A glutamine near the end of the target's chain is held in two ways by our starting nanobody: a leucine from CDR1 rests against it, and the backbone of CDR3 hydrogen-bonds to it. The target is a bacterial transport-associated OB type 2 domain-containing protein. Every structure and outcome here is a computer prediction, untested at the bench.

Target: MQAEQRRFAEVWASALVPGSVIQIRGESILFKPRSGTHPLWLFLGGQAPPAVGDVQLVVNPAVFDCKRIIPRHGASVRVPWLEFHKDELEGARGRLLSVDATARCFVIDLGFPVVVTLLEPCEELLRARPGEILELEFAPPAQGHLA

Starting nanobody: QVQLQESGGGLVQAGGSLRLSCAASGSTANYLLEGWYRQAPGKEREFVAGIINGKYLLYADSVKGRFTISRDNAKNTVYLQMNSLKPEDTAVYYCAVIRNLLYVIRGGPGGDYGYWGQGTQVTVSS

Computed backbone of the complex, before any changes:
């Protein structure tokens, strides 16, 4: 169990985000990324919550289908942009860093790296190139994977 | 702690239908997915269908259009309606609840990430 969680963070070690746990609620933590301006709730899903204080973890929201992934073009498109509701990350606009079709994940730059799980196949995303700007609608809760 | 009880398996001719039930004892509110996996002889366990966060329906490509997952909240029961059954659908079907959506892709939960039912055999004759 614990080894499986650490393996995900080891696989995605290039996307580890340093930050602070500022509150614990059941199986969730309120995490403040060091390079971010807003804390976000992360569901740990069977991982033991760490103490309040400094951690490194992978931020892992989900996108359920292609309708929630919209490419954005144009010189005036601002990135990153993050949408929160009661500290839940619900939406974002950021620059695509990579796609891993086998893992059904992609990495997006939101001021810190974020590994997004794609729950339904989206062939359009598989053709997206690094550097493209994507606008995303997430299905809360976002998951966290402790290092 | 959650216990899962499956029912509805059996022998059916190709083209037929079955409905599987998974009754949960205890709350499933802390689980992100409630769903079904299957394992055919000599194959690895694979995802079939699930309900994520009580709302979003997800199906493996091999069953889309033939299988329907649903939930009766009052009975705390998840159903899998299986239509147009094929011999390739022959397997032991397992109900599962999962705390971490990552395990949807990896063949289901292990350890503290969720719970399994005991399994129910579905056999589709040609």
């Amino acid at each position: 169990m614990q080894a499986e969680q650490r393996r995900f963070a080891e696989v995605w070690a290039s996307a580890l985000v340093p930050g602070s746990v500022i509150q614990i609620r059941g199986e969730s933590i309120l995490f403040k990324p060091r390079s971010g301006t807003h804390p976000l709730w992360l569901f740990l899903g069977g991982q033991a919550p760490p103490a309040v204080g400094d951690v490194q973890l992978v931020v892992n929201p989900a996108v359920f289908d292609c309708k929630r992934i919209i490419p954005r073009h144009g010189a005036s498109v601002r990135v990153p942009w993050l949408e929160f509701h009661k500290d839940e990350l619900e939406g974002a606009r950021g620059r695509l860093l990579s796609v891993d079709a086998t893992a059904r994940c992609f990495v997006i730059d939101l001021g810190f790296p974020v590994v997004v799980t794609l729950l339904e196949p989206c062939e359009e995303l598989l053709r997206a190139r690094p550097g493209e700007i994507l606008e995303l609608e997430f299905a809360p809760p976002a998951q966290g994977h402790l290092a | 702690q959650v216990q899962l009880q499956e029912s509805g398996g059996g022998l059916v001719q190709a083209g037929g239908s079955l409905r599987l039930s998974c009754a949960a004892s205890g709350s499933t509110a802390n689980y992100l997915l409630e769903g079904w996996y299957r394992q055919a002889p000599g194959k690895e366990r694979e995802f079939v269908a699930g309900i994520i966060n009580g709302k979003y329906l997800l199906y493996a490509d091999s069953v889309k259009g033939r299988f329907t997952i649903s939930r009766d909240n009052a009975k705390n029961t998840v159903y899998l309606q299986m239509n147009s059954l094929k011999p390739e659908d022959t397997a032991v079907y397992y109900c599962a609840v999962i705390r971490n959506l990552l395990y949807v892709i990896r063949g289901g939960p292990g350890g503290d990430y969720g719970y399994w039912g005991q399994g129910t055999q579905v056999t589709v004759s040609s």

That glutamine is the target's Q143. Numbering runs sequentially along each chain, with no antibody scheme. Substitutions are always in the binder, and the residues they touch are always the target's.

## Round 1

We begin with Y31->F and L32->Y in CDR1, and I105->F in CDR3. Y31 has no steady contact, L32 lies against target F43, P141 and Q143, and I105 against R104.

Computed binding goes up, and this becomes the current lead. Y32 keeps the leucine's partners, F31 grazes F43, and F105 reaches L119 as well as R104. Larger rings may fill the interface better, though the credit cannot be divided.

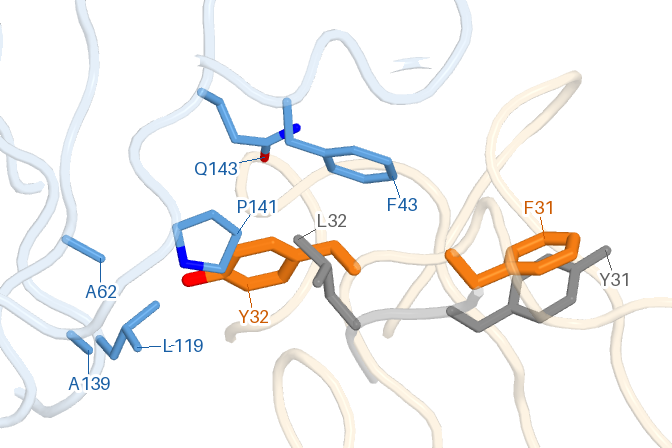
L32->Y and Y31->F near target F43, P141 and Q143, with old side chains gray, new ones orange and target residues blue. Throughout, dashed lines are the polar contacts of just the one model drawn; some don't hold up in repeat predictions, and the text doesn't count them.

## Round 2

Next come N30->Y, Y32->R and L58->K. N30 touches target E27, Y32 covers F43, P141 and Q143, and L58, in CDR2, meets F64, L119 and E120.

The design scores far below the current lead. It has no reliable placement on the target, so we cannot read new contacts. Putting charges against two largely nonpolar patches is a plausible cause.

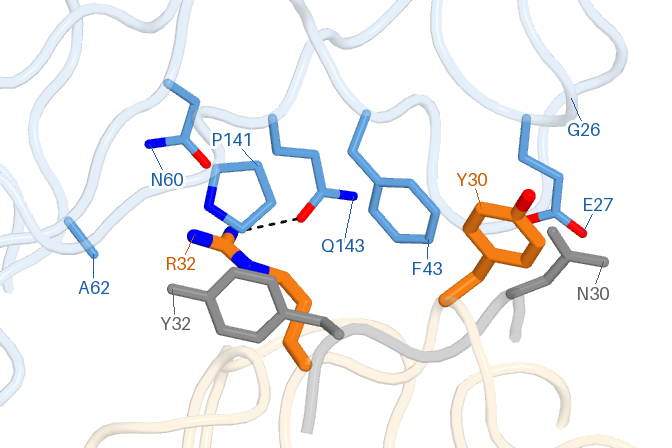
Y32->R and N30->Y, with target E27, F43, P141 and Q143.

## Round 3

Now take Y32->M, N100->H and D112->L. Y32 sits on its F43, P141 and Q143 patch, N100 rests on target Q5, and D112 brushes M1 and Q2.

The modelled interaction gets much weaker, and again the pose is uncertain. This round and the previous one both remove the ring at binder position 32, which is suggestive but does not isolate it.

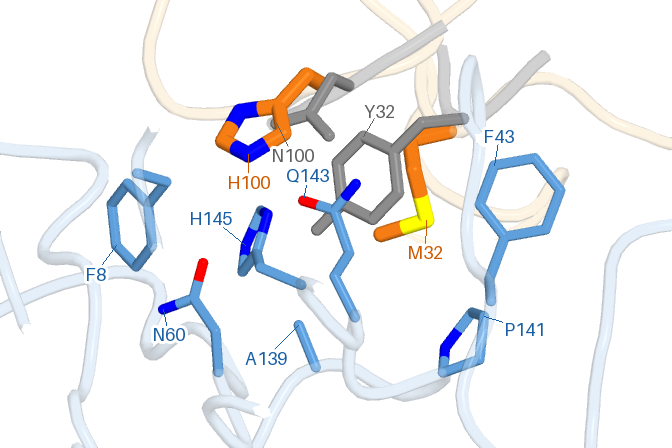
N100->H and Y32->M, with target F8, F43, P141 and Q143.

## Round 4

Here we have F31->R, L101->K and Y113->G. F31 only skims target F43. L101 contacts T117 and Q143, with a backbone hydrogen bond to the latter. Y113 lies along Q2, E4 and Q5, hydrogen-bonding to the backbones of Q2 and Q5.

This version is predicted to bind worse, with no dependable pose. Burying a lysine or losing the whole tyrosine side chain could each be responsible.

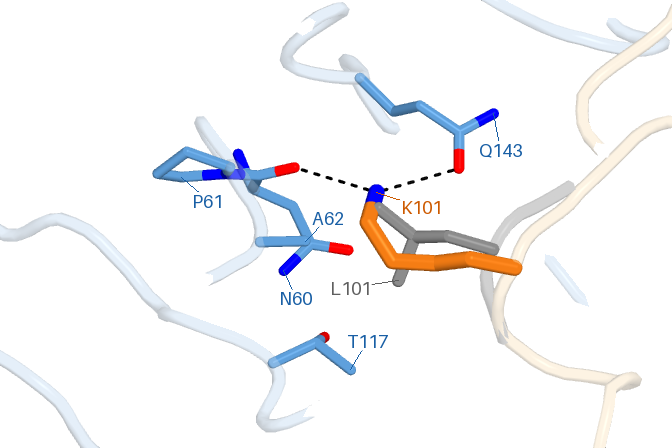
L101->K beside target T117 and Q143.

## Round 5

Consider Y103->V on its own. This CDR3 tyrosine leans on E4, in the target's N-terminal helix.

Computed binding rises sharply, and the valine is carried into the current lead. It hardly reaches E4. Elsewhere, binder R99 gains a backbone hydrogen bond to Q143, while F105 eases off L119. Perhaps the bulky ring kept the loop from settling; the valine's own contacts do not explain the gain.

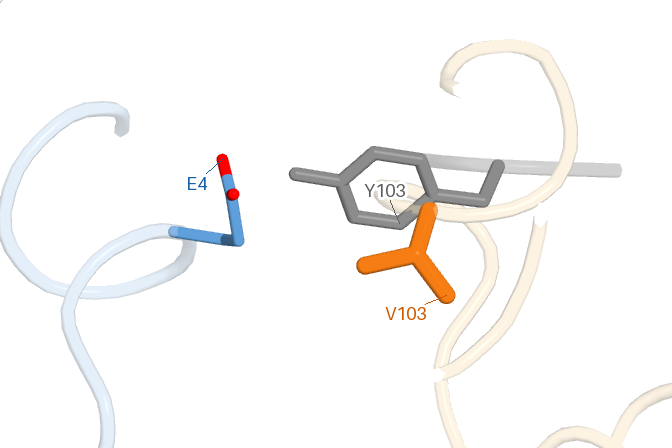
Y103->V next to target E4.

## Round 6

Another tyrosine changes alone, with Y113->S. In the current lead, it spreads over target Q2, E4, Q5 and G46, and hydrogen-bonds to Q5, including its backbone.

The result is inferior by the score. Serine touches only M1, and binder N53 and R99 lose their hydrogen bonds to P140 and Q143. A hydroxyl alone seems insufficient, probably because the ring supplies both reach and packing surface.

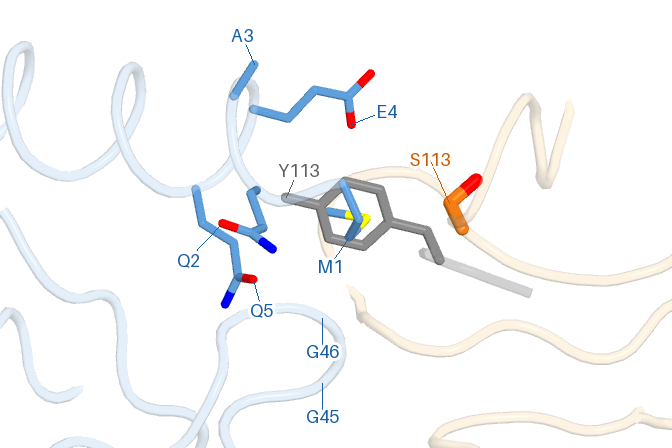
Y113->S, with target M1, Q2, E4, Q5 and G46.

## Round 7

Y113->S returns, joined by G110->D and D112->E. G110 has no lasting contact, D112 grazes target M1, and Y113 lies along the start of the helix.

The modelled interaction weakens greatly. E112 and S113 both settle against M1, and D110 comes close to the target's E4. Repulsion between those acids may add to the cost of losing the tyrosine.

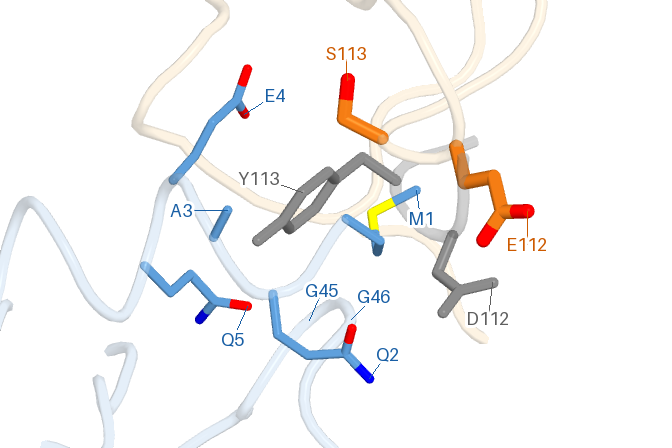
Y113->S and D112->E, with target M1, Q2, E4 and Q5.

## Round 8

We turn to L58->E, F105->W and Y113->T. L58 rests on target L119 and E120, F105 lightly touches R104 and L119, and Y113 holds Q2, E4, Q5 and G46.

Computed binding falls a long way. The nanobody shifts, leaving W105 and T113 without steady partners. E58 now meets F64 and forms a salt bridge with R68, but also approaches the acidic D65. The new ion pair apparently cannot make up for the lost packing.

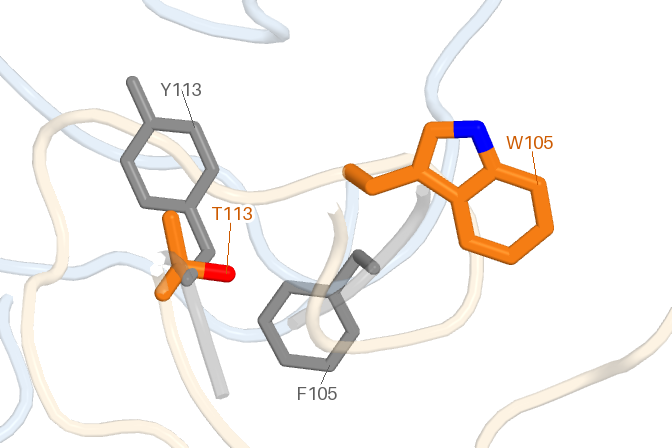
Y113->T and F105->W, with the old binder laid onto the new pose and no target residue near enough to draw.

## Round 9

The substitutions are N30->H, L102->G and F105->A. N30 touches target F43, L102 nestles among Q5, F8 and H145, and F105 skims R104 and L119.

This design is predicted to bind much worse, and its pose moves. H30 contacts E27 and F43, but G102 only brushes its surroundings and A105 loses touch. Stripping away two hydrophobic side chains likely leaves CDR3 poorly seated.

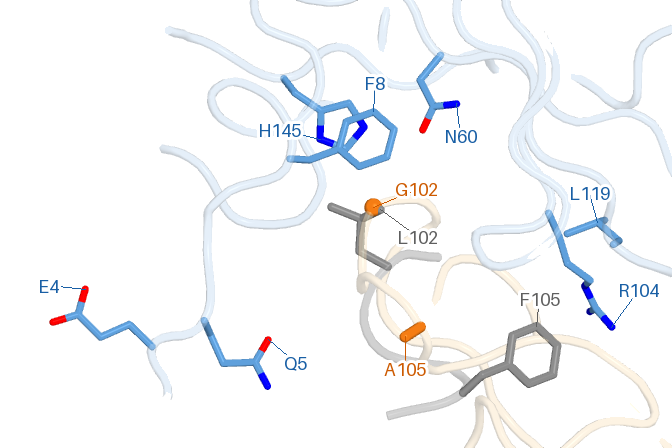
L102->G and F105->A, with target Q5, F8, R104, L119 and H145.

## Round 10

Now we try E34->V, I98->V and G110->D. None of the original residues touches the target consistently.

The design scores above the current lead and replaces it, with all three substitutions kept. The new residues make no steady contact either, so the interface offers no explanation; an effect on loop shape is possible. D110 lacks the close approach to target E4 seen in round 7, so that repulsion seems to depend on context.

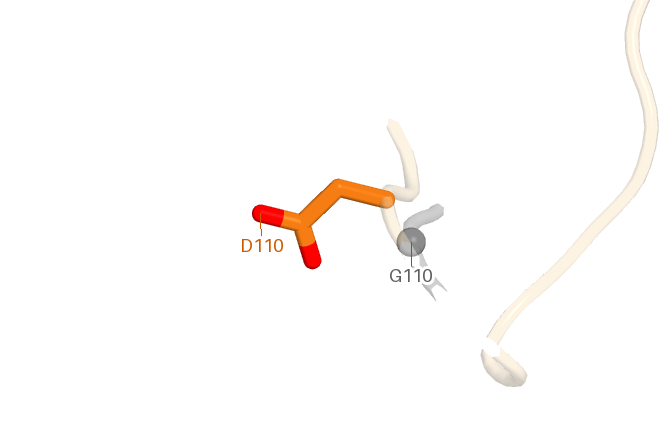
G110->D, with no target residue close enough to draw.

## Round 11

L102->H comes by itself. The leucine currently fits among target E4, Q5, F8 and H145.

The modelled interaction gets far weaker. Histidine retains only F8, and nearby binder N100 loses its contact with Q5 and its hydrogen bond to the L44 backbone. This niche between helix and strand appears to suit leucine's shape and nonpolar surface better than a flat, polar ring.

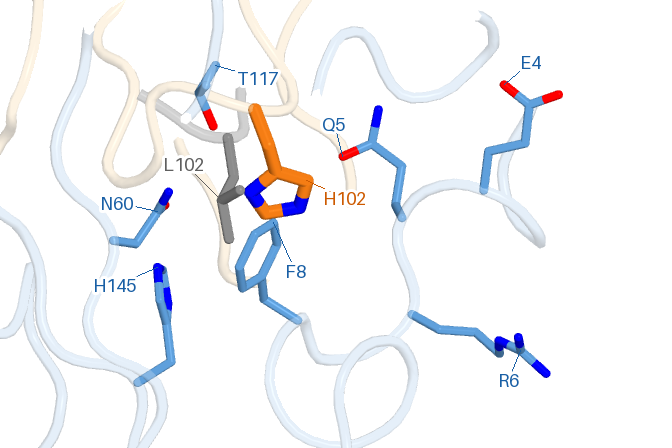
L102->H among target E4, Q5, F8 and H145.

## Round 12

Next are F31->N, Y56->L and L57->H. F31 grazes target F43, L57 grazes F64, and Y56 lies across F64, A139 and P140.

Computed binding drops steeply, and no convincing pose emerges. Y56 has the most packing to lose, and aromatic rings pair well with phenylalanine and proline, so it is a reasonable suspect.

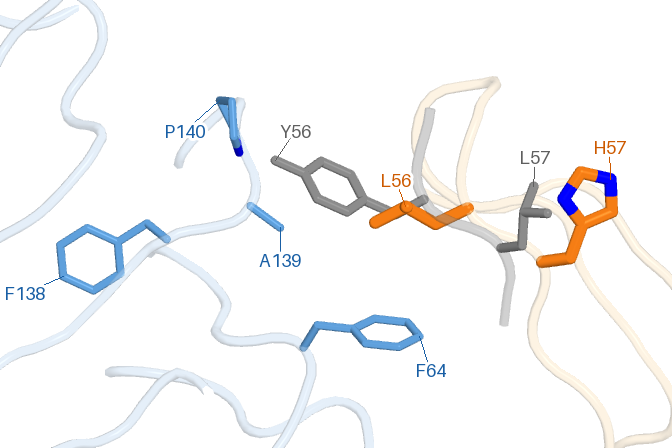
Y56->L and L57->H, with target F64, A139 and P140.

## Round 13

Take Y56->G, R99->Y and Y113->H together. Y56 covers target F64, A139 and P140, R99 forms a salt bridge with E27 and touches G45, and Y113 lines the helix.

The variant is far inferior by the score. G56 scarcely meets F64, and H113 keeps only G46. Y99 contacts F43 and makes a backbone hydrogen bond to Q143, but the salt bridge is gone. Losses at all three positions may contribute.

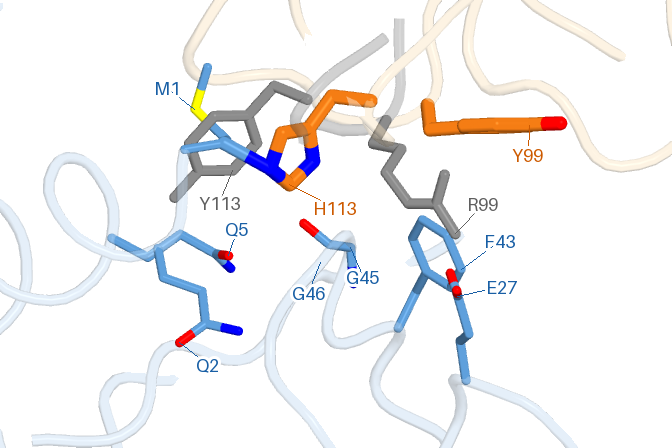
Y113->H and R99->Y, with target Q2, Q5, E27, F43 and G46.

## Round 14

Here the substitutions are I52->Y, L57->M and L101->M. I52 contacts target L119, L57 brushes F64, and L101 sits against T117 and Q143, hydrogen-bonding to Q143 through its backbone.

Predicted binding is much worse. Y52 keeps L119 and adds a hydrogen bond to the P141 backbone, while M57 just reaches E120. M101 holds T117 but loses Q143, and binder N53 and Y56 stop packing against P140. The bulkier residues may be displacing their neighbours.

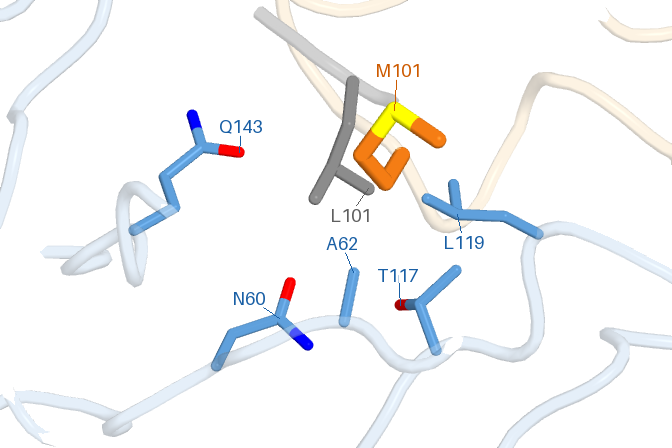
L101->M near target T117 and Q143.

## Round 15

Within CDR3, we make R99->Y, L101->V and L102->V. R99 pairs with target E27, L101 lies on T117 and Q143, and L102 fills the niche beside F8.

This one scores well below the current lead. Y99 meets G45 and G46 but cannot form the salt bridge. V101 keeps the backbone hydrogen bond to Q143 without packing against it, and V102 touches only F8. Valine seems too short here, though losing the arginine clouds the comparison.

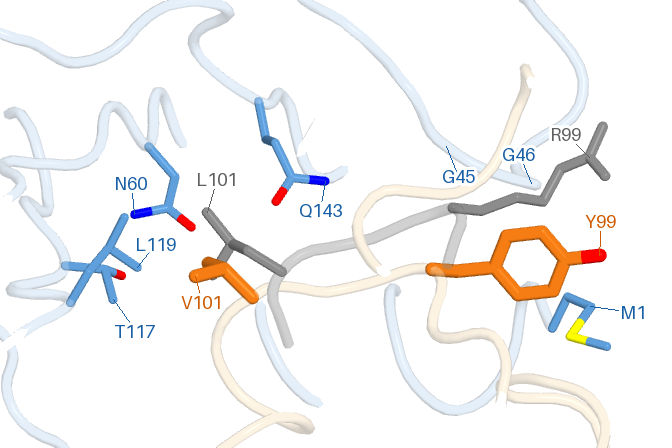
R99->Y and L101->V, with target G45, G46, T117 and Q143.

## Round 16

We now make Y56->L, L57->G and Y113->L. Y56 spans target F64, A139 and P140, L57 skims F64, and Y113 contacts Q2, E4, Q5 and G46.

The modelled interaction becomes much weaker. L56 retains only F64, G57 still grazes it, and L113 makes only glancing contacts. Binder N53 also lets go of P140. Hydrophobicity alone does not appear to replace these tyrosines.

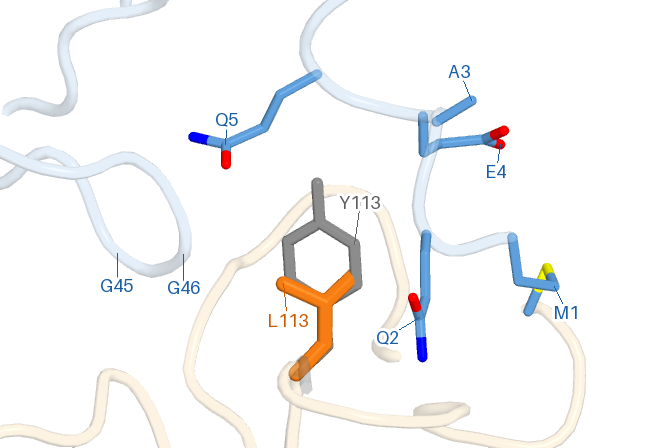
Y113->L, with target M1, Q2, E4, Q5, G45 and G46.

## What the target wants

The best design is the one from round 10. It carries Y31->F, L32->Y, E34->V, I98->V, Y103->V, I105->F and G110->D, and is predicted to bind far better than the start, with a confidently modelled interface.

Final nanobody: QVQLQESGGGLVQAGGSLRLSCAASGSTANFYLVGWYRQAPGKEREFVAGIINGKYLLYADSVKGRFTISRDNAKNTVYLQMNSLKPEDTAVYYCAVVRNLLVVFRGGPDGDYGYWGQGTQVTVSS

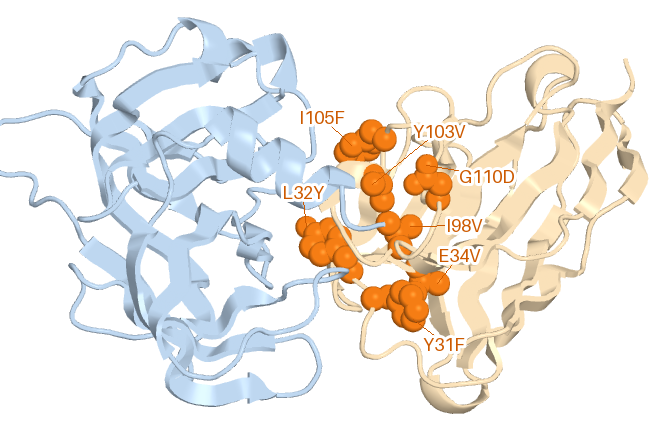
The final complex, with the target pale blue, the binder pale orange and side chains that differ from the start as orange spheres.

The predictions favor a CDR3 fitted closely to the target's N-terminal helix. The clearest evidence comes from single substitutions: leucine at binder position 102 beside target F8 and H145, tyrosine at 113 to pack and hydrogen-bond around Q5, and a compact valine in place of tyrosine at 103.

Less directly, they favor tyrosines at binder positions 32 and 56, against target P141 and the F64 and P140 patch, and leucines at 58 and 101, against L119 and Q143. Around these, binder R99, R106 and K64 pair with target E27, E4 and E120, while N53 and N100 hydrogen-bond to the target's backbone. Of those polar residues, only R99 and N100 are ever varied, and never alone.

What the predictions argue against is shrinking the side chains at 56, 101, 102 or 113, putting charges on the nonpolar patches, and trading established packing for a new hydrogen bond or salt bridge.